The target is the glutathione-specific gamma-glutamylcyclotransferase of a Rhodospirillaceae bacterium.

Target sequence: MSGNDVWVFGYASLMWRPGFDHLDIVPARLFGYHRALCVYSFLYRGTPDNPGLVAGLLPGGSCQGKAIRVAGNNWDAVRSYLHEREMIYNVYIPKWMKARVKGRMTPVYGFIANPNHEQYAGYLSEDETARLIATGNGQQGSGLEYVENTVNHLLELGIDDRGLRRIHQLATTTKLP

Starting binder sequence: MSEEEIEKELEKLYNELRKEFKEKGLSNKEFYTEFAKQVEKRGFPDKDLDKFLVKYFKKIKKQ

This is the structural model for those sequences.
Amino acid sequence: MSGNDVWVFGYASLMWRPGFDHLDIVPARLFGYHRALCVYSFLYRGTPDNPGLVAGLLPGGSCQGKAIRVAGNNWDAVRSYLHEREMIYNVYIPKWMKARVKGRMTPVYGFIANPNHEQYAGYLSEDETARLIATGNGQQGSGLEYVENTVNHLLELGIDDRGLRRIHQLATTTKLP
Amino acid sequence: MSEEEIEKELEKLYNELRKEFKEKGLSNKEFYTEFAKQVEKRGFPDKDLDKFLVKYFKKIKKQ
Repeated sequence: MSGNDVWVFGYASLMWRPGFDHLDIVPARLFGYHRALCVYSFLYRGTPDNPGLVAGLLPGGSCQGKAIRVAGNNWDAVRSYLHEREMIYNVYIPKWMKARVKGRMTPVYGFIANPNHEQYAGYLSEDETARLIATGNGQQGSGLEYVENTVNHLLELGIDDRGLRRIHQLATTTKLP
Repeated sequence: MSEEEIEKELEKLYNELRKEFKEKGLSNKEFYTEFAKQVEKRGFPDKDLDKFLVKYFKKIKKQ
């Protein structure tokens, strides 16, 4: 097994900005988890007083994303990079999961939201999610900008996340003057 | 510097900047941007800033 190659699953920024050497990036559907705005942002997209939300994976359903193929002899370096990128504060935790990749159920390595972390927002209502997105504003900009950019990047990759589009629509219509 | 000492220094900085910003009427975004800048300037690692913000969020939610 060249054979020892590892598939990394991307559901957001990893898909358009992986940041590591890779052999291939292909469409994939992750089973058992879905993309959601389920992690509080206290600096980049909000403040502790008015938190924003950023993307994560929550249990349930499926997620259309990308599988990124990493050469086996490079996996240790890529895994270390991903852990520095995704796990500095344990907001996300690593997990081996199953995705359909090129028509086959394939083990993939990815990161899910940590339900035991204080930044875990979990399963917010659609209205509360939209409210936080409409009001969150932080060092990297507004929650509205974050969601709009995320939706646009997904569309450019051929992914229509209807849930995120609905949140964006609700946030723009509920924003107070 | 111990974890407790770092927290006390960050809290002191937070309170000093908060007083200044309250008098100027500046936004929360402007405050936290400057707070993060001052934390970096004093050489505190990003992890200490993030821990502080999480602890502060927890305090707000309990009120």

Nothing here has been measured; every structure and outcome is a computed prediction.

Q: The starting binder cannot be placed reliably on the target, so Val54 and Phe57, in its third helix, have no known partners. Would you expect Val54Ile/Phe57Trp to destabilise the complex?

A: No, the complex is predicted to be far more stable, and this variant becomes the best design so far. Ile54 rests against the target's Phe42, Glu118 and Gln119, and Trp57 against its Tyr40, Phe42 and Pro48. More nonpolar surface against these rings probably anchors the helix, though this variant cannot separate the two substitutions.

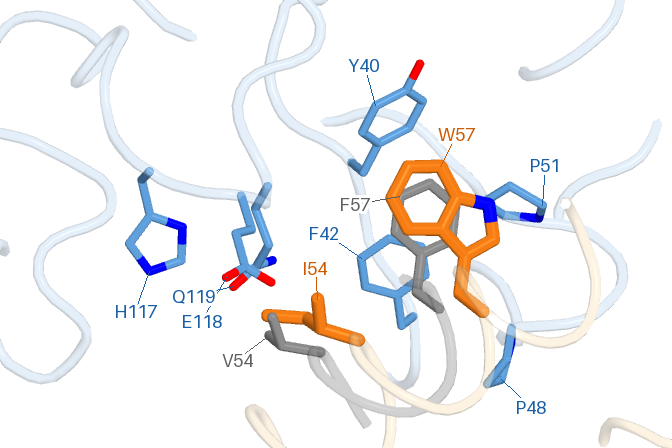
Phe57Trp/Val54Ile near target Tyr40, Phe42, Pro48, Glu118 and Gln119, with old side chains gray, new ones orange and target residues blue. These views use one predicted model apiece and draw its polar contacts as dashes; the discussion ignores those that don't recur across predictions.

Q: Binder Asp46, at the start of helix 3, lies against the target's Tyr89. Claim: the Asp46Pro variant and the best design so far bind about equally in the model. True or false?

A: False; the variant is predicted to bind better and is carried forward. Pro46 touches the same tyrosine. Its nonpolar ring may suit an aromatic neighbour better than a carboxylate does, and proline often fits well at the start of a helix.

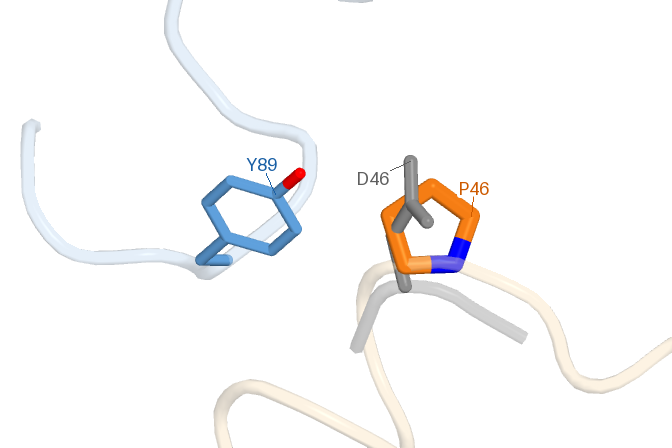
Asp46Pro beside target Tyr89.

Q: Binder Arg18, in helix 1, forms a salt bridge with target Asp49, and Thr33, in helix 2, grazes target Gln139. In helix 3, Lys58 pairs with target Glu118, and Ile60 meets target Pro48 and Asp49. Does Arg18Lys/Thr33Ile/Lys58His/Ile60Leu weaken or strengthen the modelled grip?

A: It weakens the predicted grip greatly and is dropped. Lys18 hardly reaches Asp49, and His58 holds Glu118 with a hydrogen bond in place of the salt bridge. Ile33 settles against Gln139, and Leu60 keeps the old contacts. The lost charge pairs are plausible causes, but no substitution can be blamed individually.

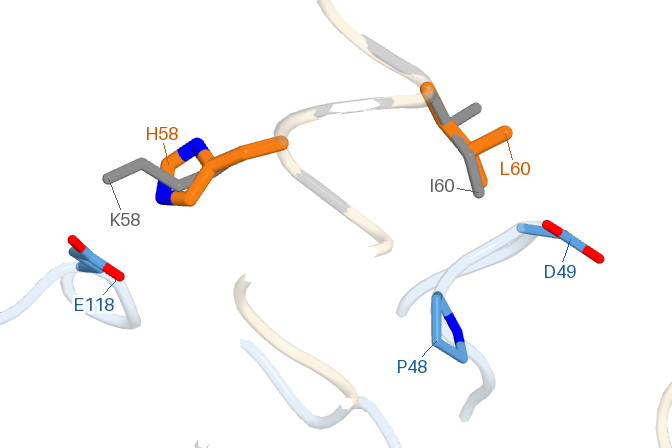
Ile60Leu and Lys58His with target Pro48, Asp49 and Glu118.

Q: Binder Leu53, in helix 3, sits against the target's Phe42 and Pro48. Should I worry that Leu53Tyr might wreck predicted binding?

A: Yes, binding is predicted to worsen, so Leu53 stays. Tyr53 keeps both partners and adds target Leu43. Binder Leu49 and Asp50 also reach Leu43, and Tyr32 reaches target Asp49, while Lys29 loses target Gly138. The bulkier ring may shift the binder into a poorer fit despite the added contacts.

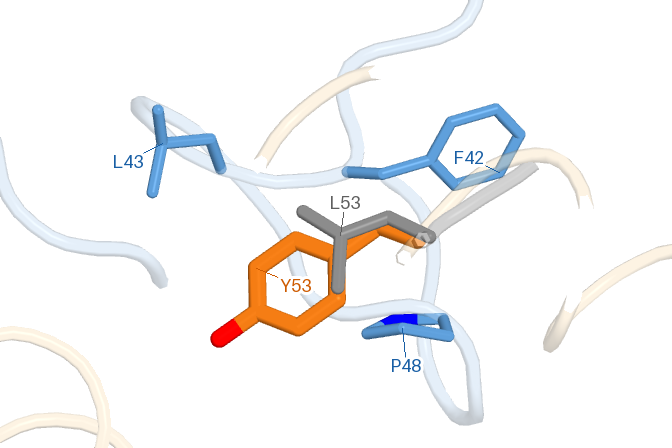
Leu53Tyr among target Phe42, Leu43 and Pro48.

Q: In the binder's third helix, Lys47 leans on target Tyr89, and Ile60 on target Pro48 and Asp49. Statement: Lys47Glu/Ile60Thr would impair modelled recognition of the target. True?

A: True, recognition is predicted to suffer, and neither substitution is kept. Glu47 stays against Tyr89 and adds a hydrogen bond involving the backbone, but Thr60 has no lasting hold on the target. The smaller, more polar threonine probably leaves Pro48 less well covered, although the charge reversal at 47 could also matter.

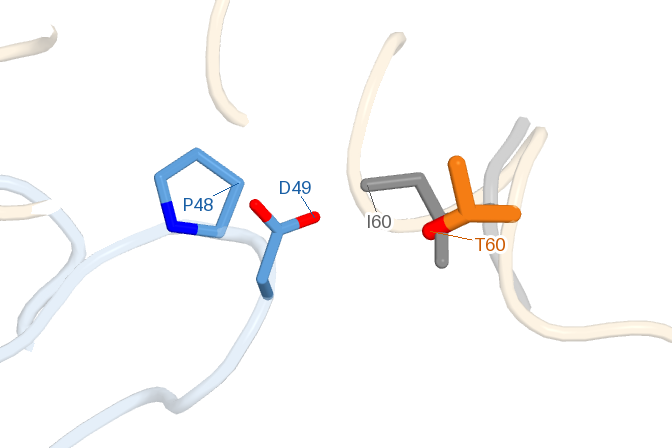
Ile60Thr near target Pro48 and Asp49.

Q: Binder Ile54 touches the target's Phe42, Glu118 and Gln119. Is restoring the original residue, with Ile54Val, harmful or helpful to the modelled complex?

A: Neither; it is predicted to be roughly neutral, and Ile54 stays. Val54 reaches the same partners, though binder Lys47 slips off target Tyr89. Isoleucine's extra carbon seems dispensable, which points to Trp57 as the main source of the first variant's gain.

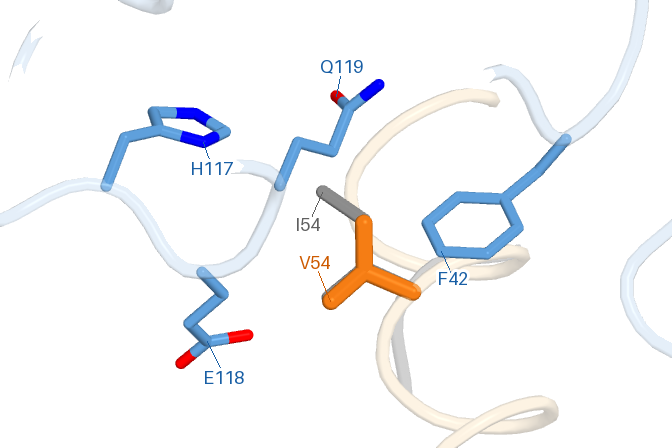
Ile54Val with target Phe42, Glu118 and Gln119.

Q: Binder Asn28, in helix 2, hydrogen-bonds to target Asp49, and Tyr56, in helix 3, rests on target Pro48. Would you expect Asn28Asp/Tyr56Arg to destabilise the complex?

A: No, the complex is predicted to be stabilised, and this is now the best design so far. Arg56 still lies on Pro48. Asp28 touches Asp49 without the hydrogen bond, bringing two negative charges together, which would normally be unfavourable. The contacts do not explain the gain.

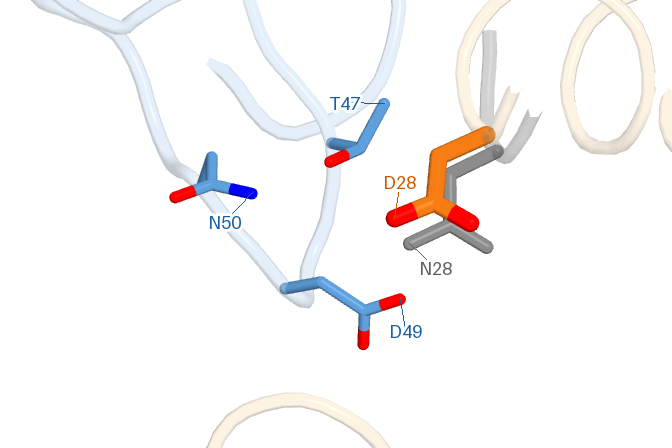
Asn28Asp near target Thr47, Asp49 and Asn50.

Q: Binder Arg56 contacts target Pro48, and Ile60 contacts both Pro48 and Asp49. Claim: the Arg56Lys/Ile60Leu variant and the best design so far bind about equally in the model. True or false?

A: True, they are predicted to bind about equally, and the variant is not adopted. Both new residues keep the old partners, as might be expected when charge at 56 and nonpolar bulk at 60 are preserved. Ile60Leu therefore seems an unlikely cause of the large loss it accompanied earlier.

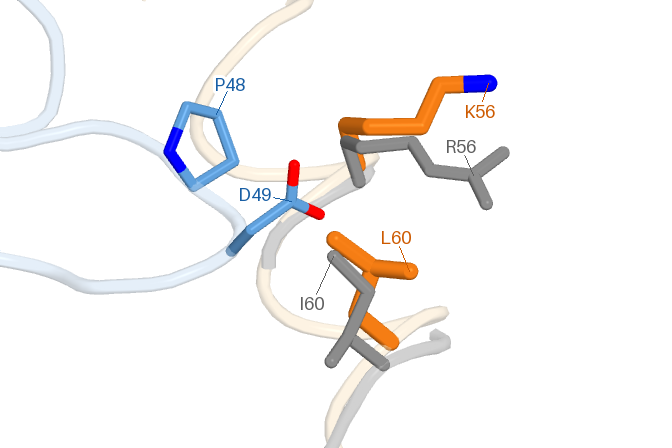
Arg56Lys/Ile60Leu beside target Pro48 and Asp49.

Q: Binder Arg56 borders target Pro48, while Trp57 spans the target's Tyr40, Phe42 and Pro48. Does Arg56Ile/Trp57Tyr weaken or strengthen the modelled grip?

A: Neither; the predicted grip is essentially unchanged, so Arg56 and Trp57 remain. Ile56 still touches Pro48, suggesting that this position needs no positive charge. Tyr57 keeps Phe42 and Pro48 and trades Tyr40 for target Pro51, so another large aromatic ring can apparently serve here.

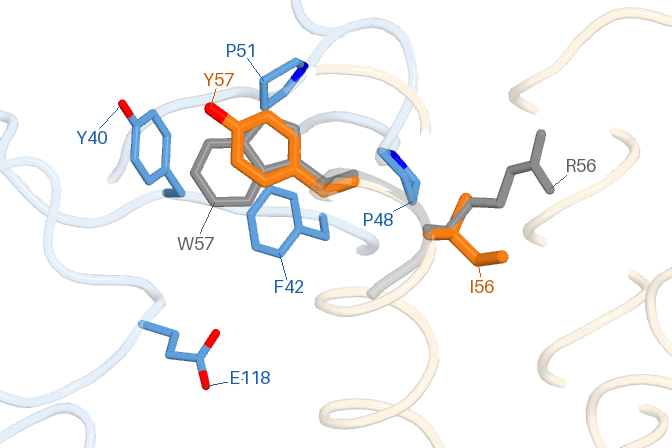
Arg56Ile/Trp57Tyr with target Tyr40, Phe42, Pro48 and Pro51.

Q: In the binder's second helix, Thr33 brushes target Gln139 and Ala36 sits against target Leu43. Should I worry that Thr33Asp/Ala36Arg might wreck predicted binding?

A: Yes, binding is predicted to be far worse, and the variant is discarded. Asp33 still only skims Gln139, while Arg36 touches Leu43 and hydrogen-bonds to Gln139. Elsewhere, binder Asp28 hydrogen-bonds to target Asn50, Lys29 reaches target Asn137, and Leu53 reaches Leu43. These additions do not account for the loss. Perhaps a long, charged side chain fits poorly beside Leu43, or Asp33 weakens the helix.

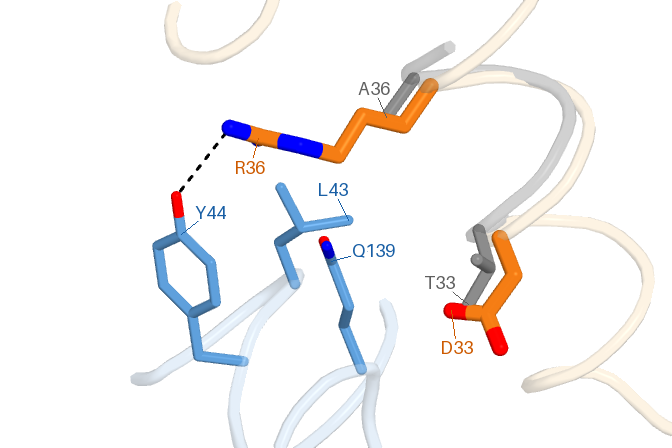
Thr33Asp/Ala36Arg near target Leu43, Tyr44 and Gln139.

Q: Binder Asp28 adjoins target Asp49, Tyr32 covers target Thr47 and Pro48, Ala36 meets target Leu43, and Pro46 meets target Tyr89. Statement: Asp28Tyr/Tyr32Asn/Ala36Asn/Pro46Asn would impair modelled recognition. True?

A: True, recognition is predicted to be severely impaired, and the variant is dropped. The binder no longer finds a dependable position on the target. Swapping three largely nonpolar contacts for polar asparagines probably strips away much of the interface, but the share of each substitution, including Asp28Tyr, is unknown.

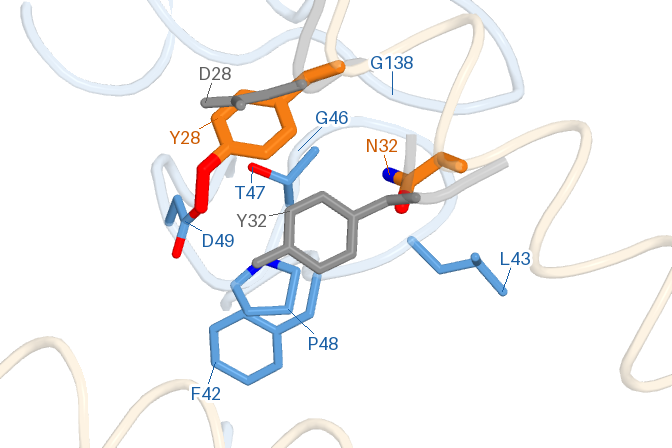
Asp28Tyr and Tyr32Asn near target Thr47, Pro48 and Asp49.

Q: Binder Val39 in helix 2, Pro45 in the following loop and Lys47 in helix 3 now make no persistent target contact, while Asp50 touches target Tyr89. Is Val39Ala/Pro45Lys/Lys47Ile/Asp50Ser harmful or helpful to the modelled complex?

A: It is predicted to be helpful and becomes the best design so far. Ile47 joins Ser50 against Tyr89, while Ala39 and Lys45 stay off the target. Binder Lys29 gains target Asn137, and Arg18 loses its salt bridge with target Asp49. Less charged, more nonpolar surroundings may suit Tyr89, though no substitution is tested alone.

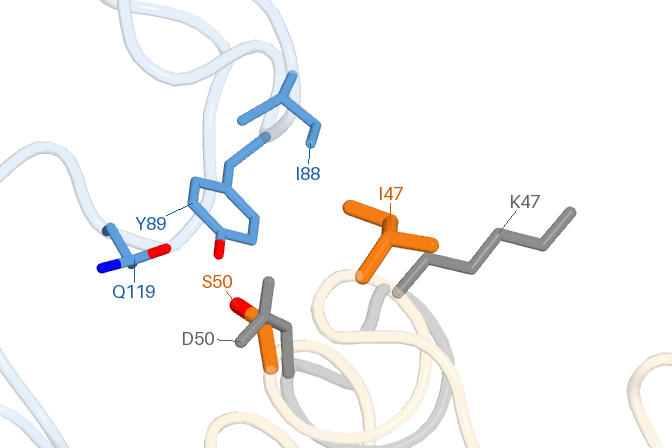
Lys47Ile and Asp50Ser with target Ile88, Tyr89 and Gln119.

Q: Binder Tyr14, in helix 1, and Lys62, at the end of helix 3, have no regular target partners. Would you expect Tyr14Phe/Lys62Ala to destabilise the complex?

A: No, predicted stability stays about the same, and the variant is not adopted. Neither new residue engages the target, which probably explains why the lost hydroxyl and charge matter little.

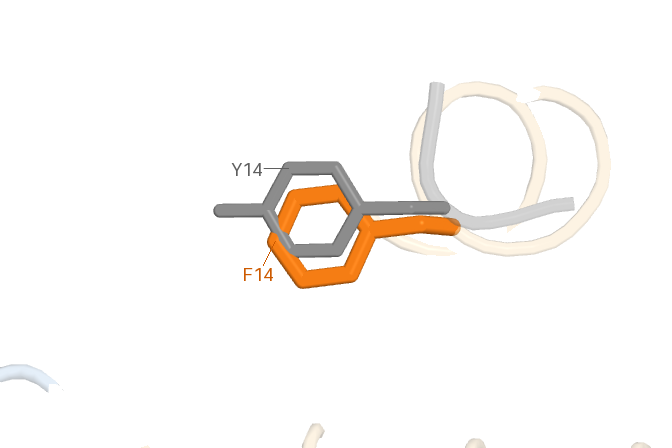
Tyr14Phe, with no target residue close enough to draw.

Q: Binder Lys29, in helix 2, lies along target Asn137 and Gly138. Pro46 and Ile47 flank target Tyr89, and Ile54 touches target Phe42, Glu118 and Gln119. Claim: the Lys29Asn/Pro46Phe/Ile47Phe/Ile54Gln variant and the best design so far bind about equally in the model. True or false?

A: False; the variant is predicted to bind far worse and is set aside. Asn29 keeps its partners and hydrogen-bonds to the backbone of target Gly138 and Gln139. Both phenylalanines keep Tyr89, with Phe46 adding target Leu43 and Tyr44, and Phe47 adding target Ile88. Gln54 retains only Phe42. Crowding around Tyr89, loss of the proline or a polar residue at 54 could each contribute.

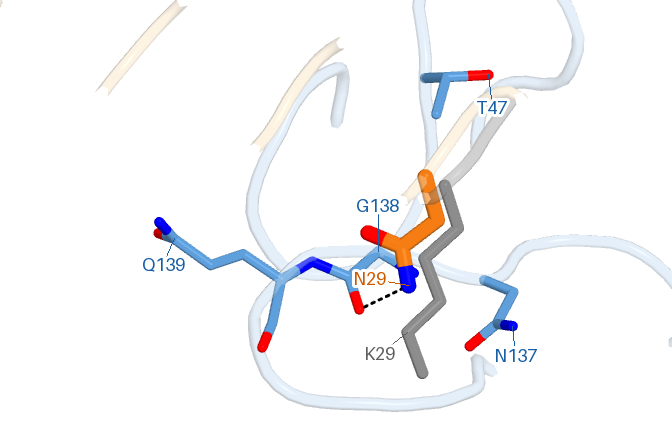
Lys29Asn near target Asn137, Gly138 and Gln139.

Q: Binder Asp48, in helix 3, has no consistent contact with the target. Does Asp48Glu weaken or strengthen the modelled grip?

A: Neither; the predicted grip is essentially unchanged, and Asp48 stays. Glu48 keeps the same charge and also stays off the target. The salt bridge from binder Arg18 to target Asp49 returns without evident benefit.

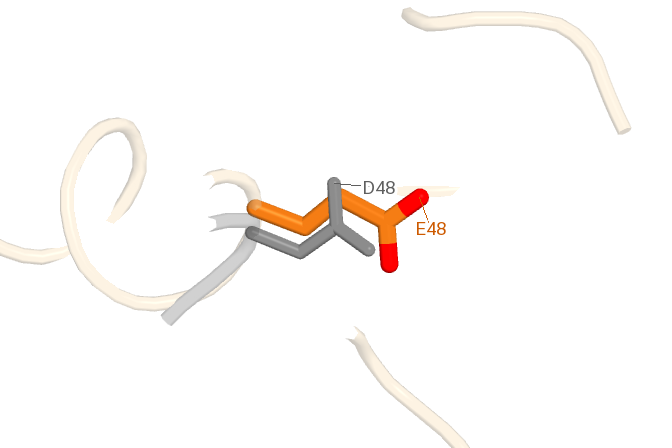
Asp48Glu, with no target residue close enough to draw.

Q: Binder Lys62 makes no lasting contact with the target. Should I worry that Lys62Ala alone might wreck predicted binding?

A: No, it is predicted to leave binding about the same, and Lys62 is retained. Ala62 is likewise clear of the interface. Binder Arg18 again pairs with target Asp49, to little apparent effect.

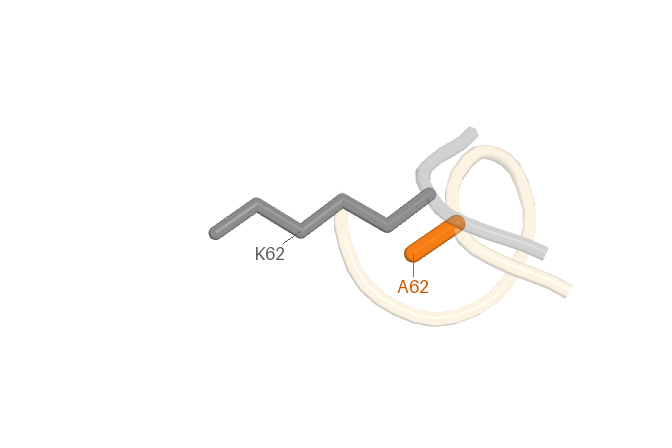
Lys62Ala, with no target residue close enough to draw.

Q: In the binder's first helix, Glu16 has no steady partner and Arg18 only grazes target Asp49. Statement: Glu16Arg/Arg18His would impair modelled recognition. True?

A: Not true; predicted recognition holds steady, and the variant is not adopted. Neither Arg16 nor His18 holds on to the target. The intermittent Arg18 salt bridge thus seems dispensable, making Lys58His or Thr33Ile likelier suspects for the large loss seen alongside Arg18Lys.

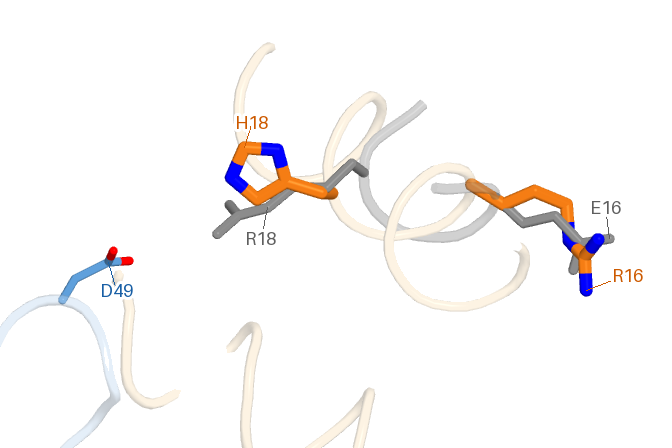
Glu16Arg/Arg18His with target Asp49.

The best design overall carries Asn28Asp/Val39Ala/Pro45Lys/Asp46Pro/Lys47Ile/Asp50Ser/Val54Ile/Tyr56Arg/Phe57Trp. It is predicted to bind far better than the starting binder, with a confidently modelled interface.

Final binder sequence: MSEEEIEKELEKLYNELRKEFKEKGLSDKEFYTEFAKQAEKRGFKPIDLSKFLIKRWKKIKKQ

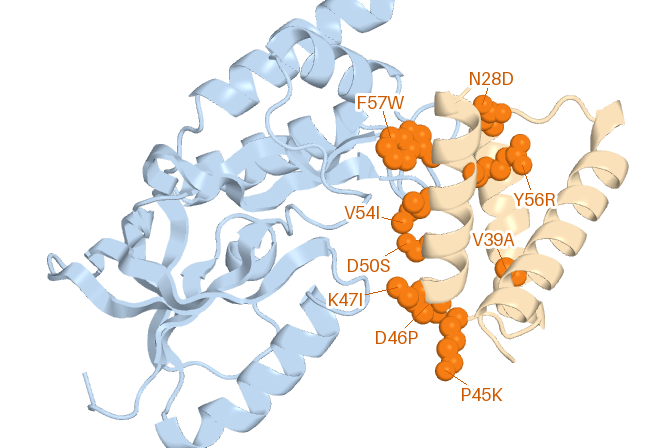
The final complex, with the target pale blue, the binder pale orange and side chains that differ from the start as orange spheres.

The predictions favor a binder whose second and third helices cover the target's loops with nonpolar side chains of well-matched size. Around target Phe42 and Pro48, they favor tryptophan or tyrosine at binder position 57, leucine at 53, isoleucine or valine at 54, and isoleucine or leucine at 60. Position 56 accepts arginine, lysine or isoleucine. Against target Tyr89, they favor proline at 46 and, as part of a combined change, isoleucine at 47 and serine at 50.

With less direct evidence, they favor keeping binder Tyr32 on target Thr47 and Pro48, the small Ala36 beside target Leu43, Lys29 along target Asn137 and Gly138, and Lys58 paired with target Glu118. Binder Asp28 is accommodated beside target Asp49 despite the like charges. Binder positions 14, 16, 18, 48 and 62 show some freedom.

The predictions disfavor tyrosine at binder position 53. They also disfavor combinations that put larger polar residues at 36, phenylalanines at 46 and 47, or small or polar replacements at 32 and 60, as well as one with glutamine at 54. Extra contacts and hydrogen bonds alone are a poor guide, since several variants gain them and are still predicted to bind worse.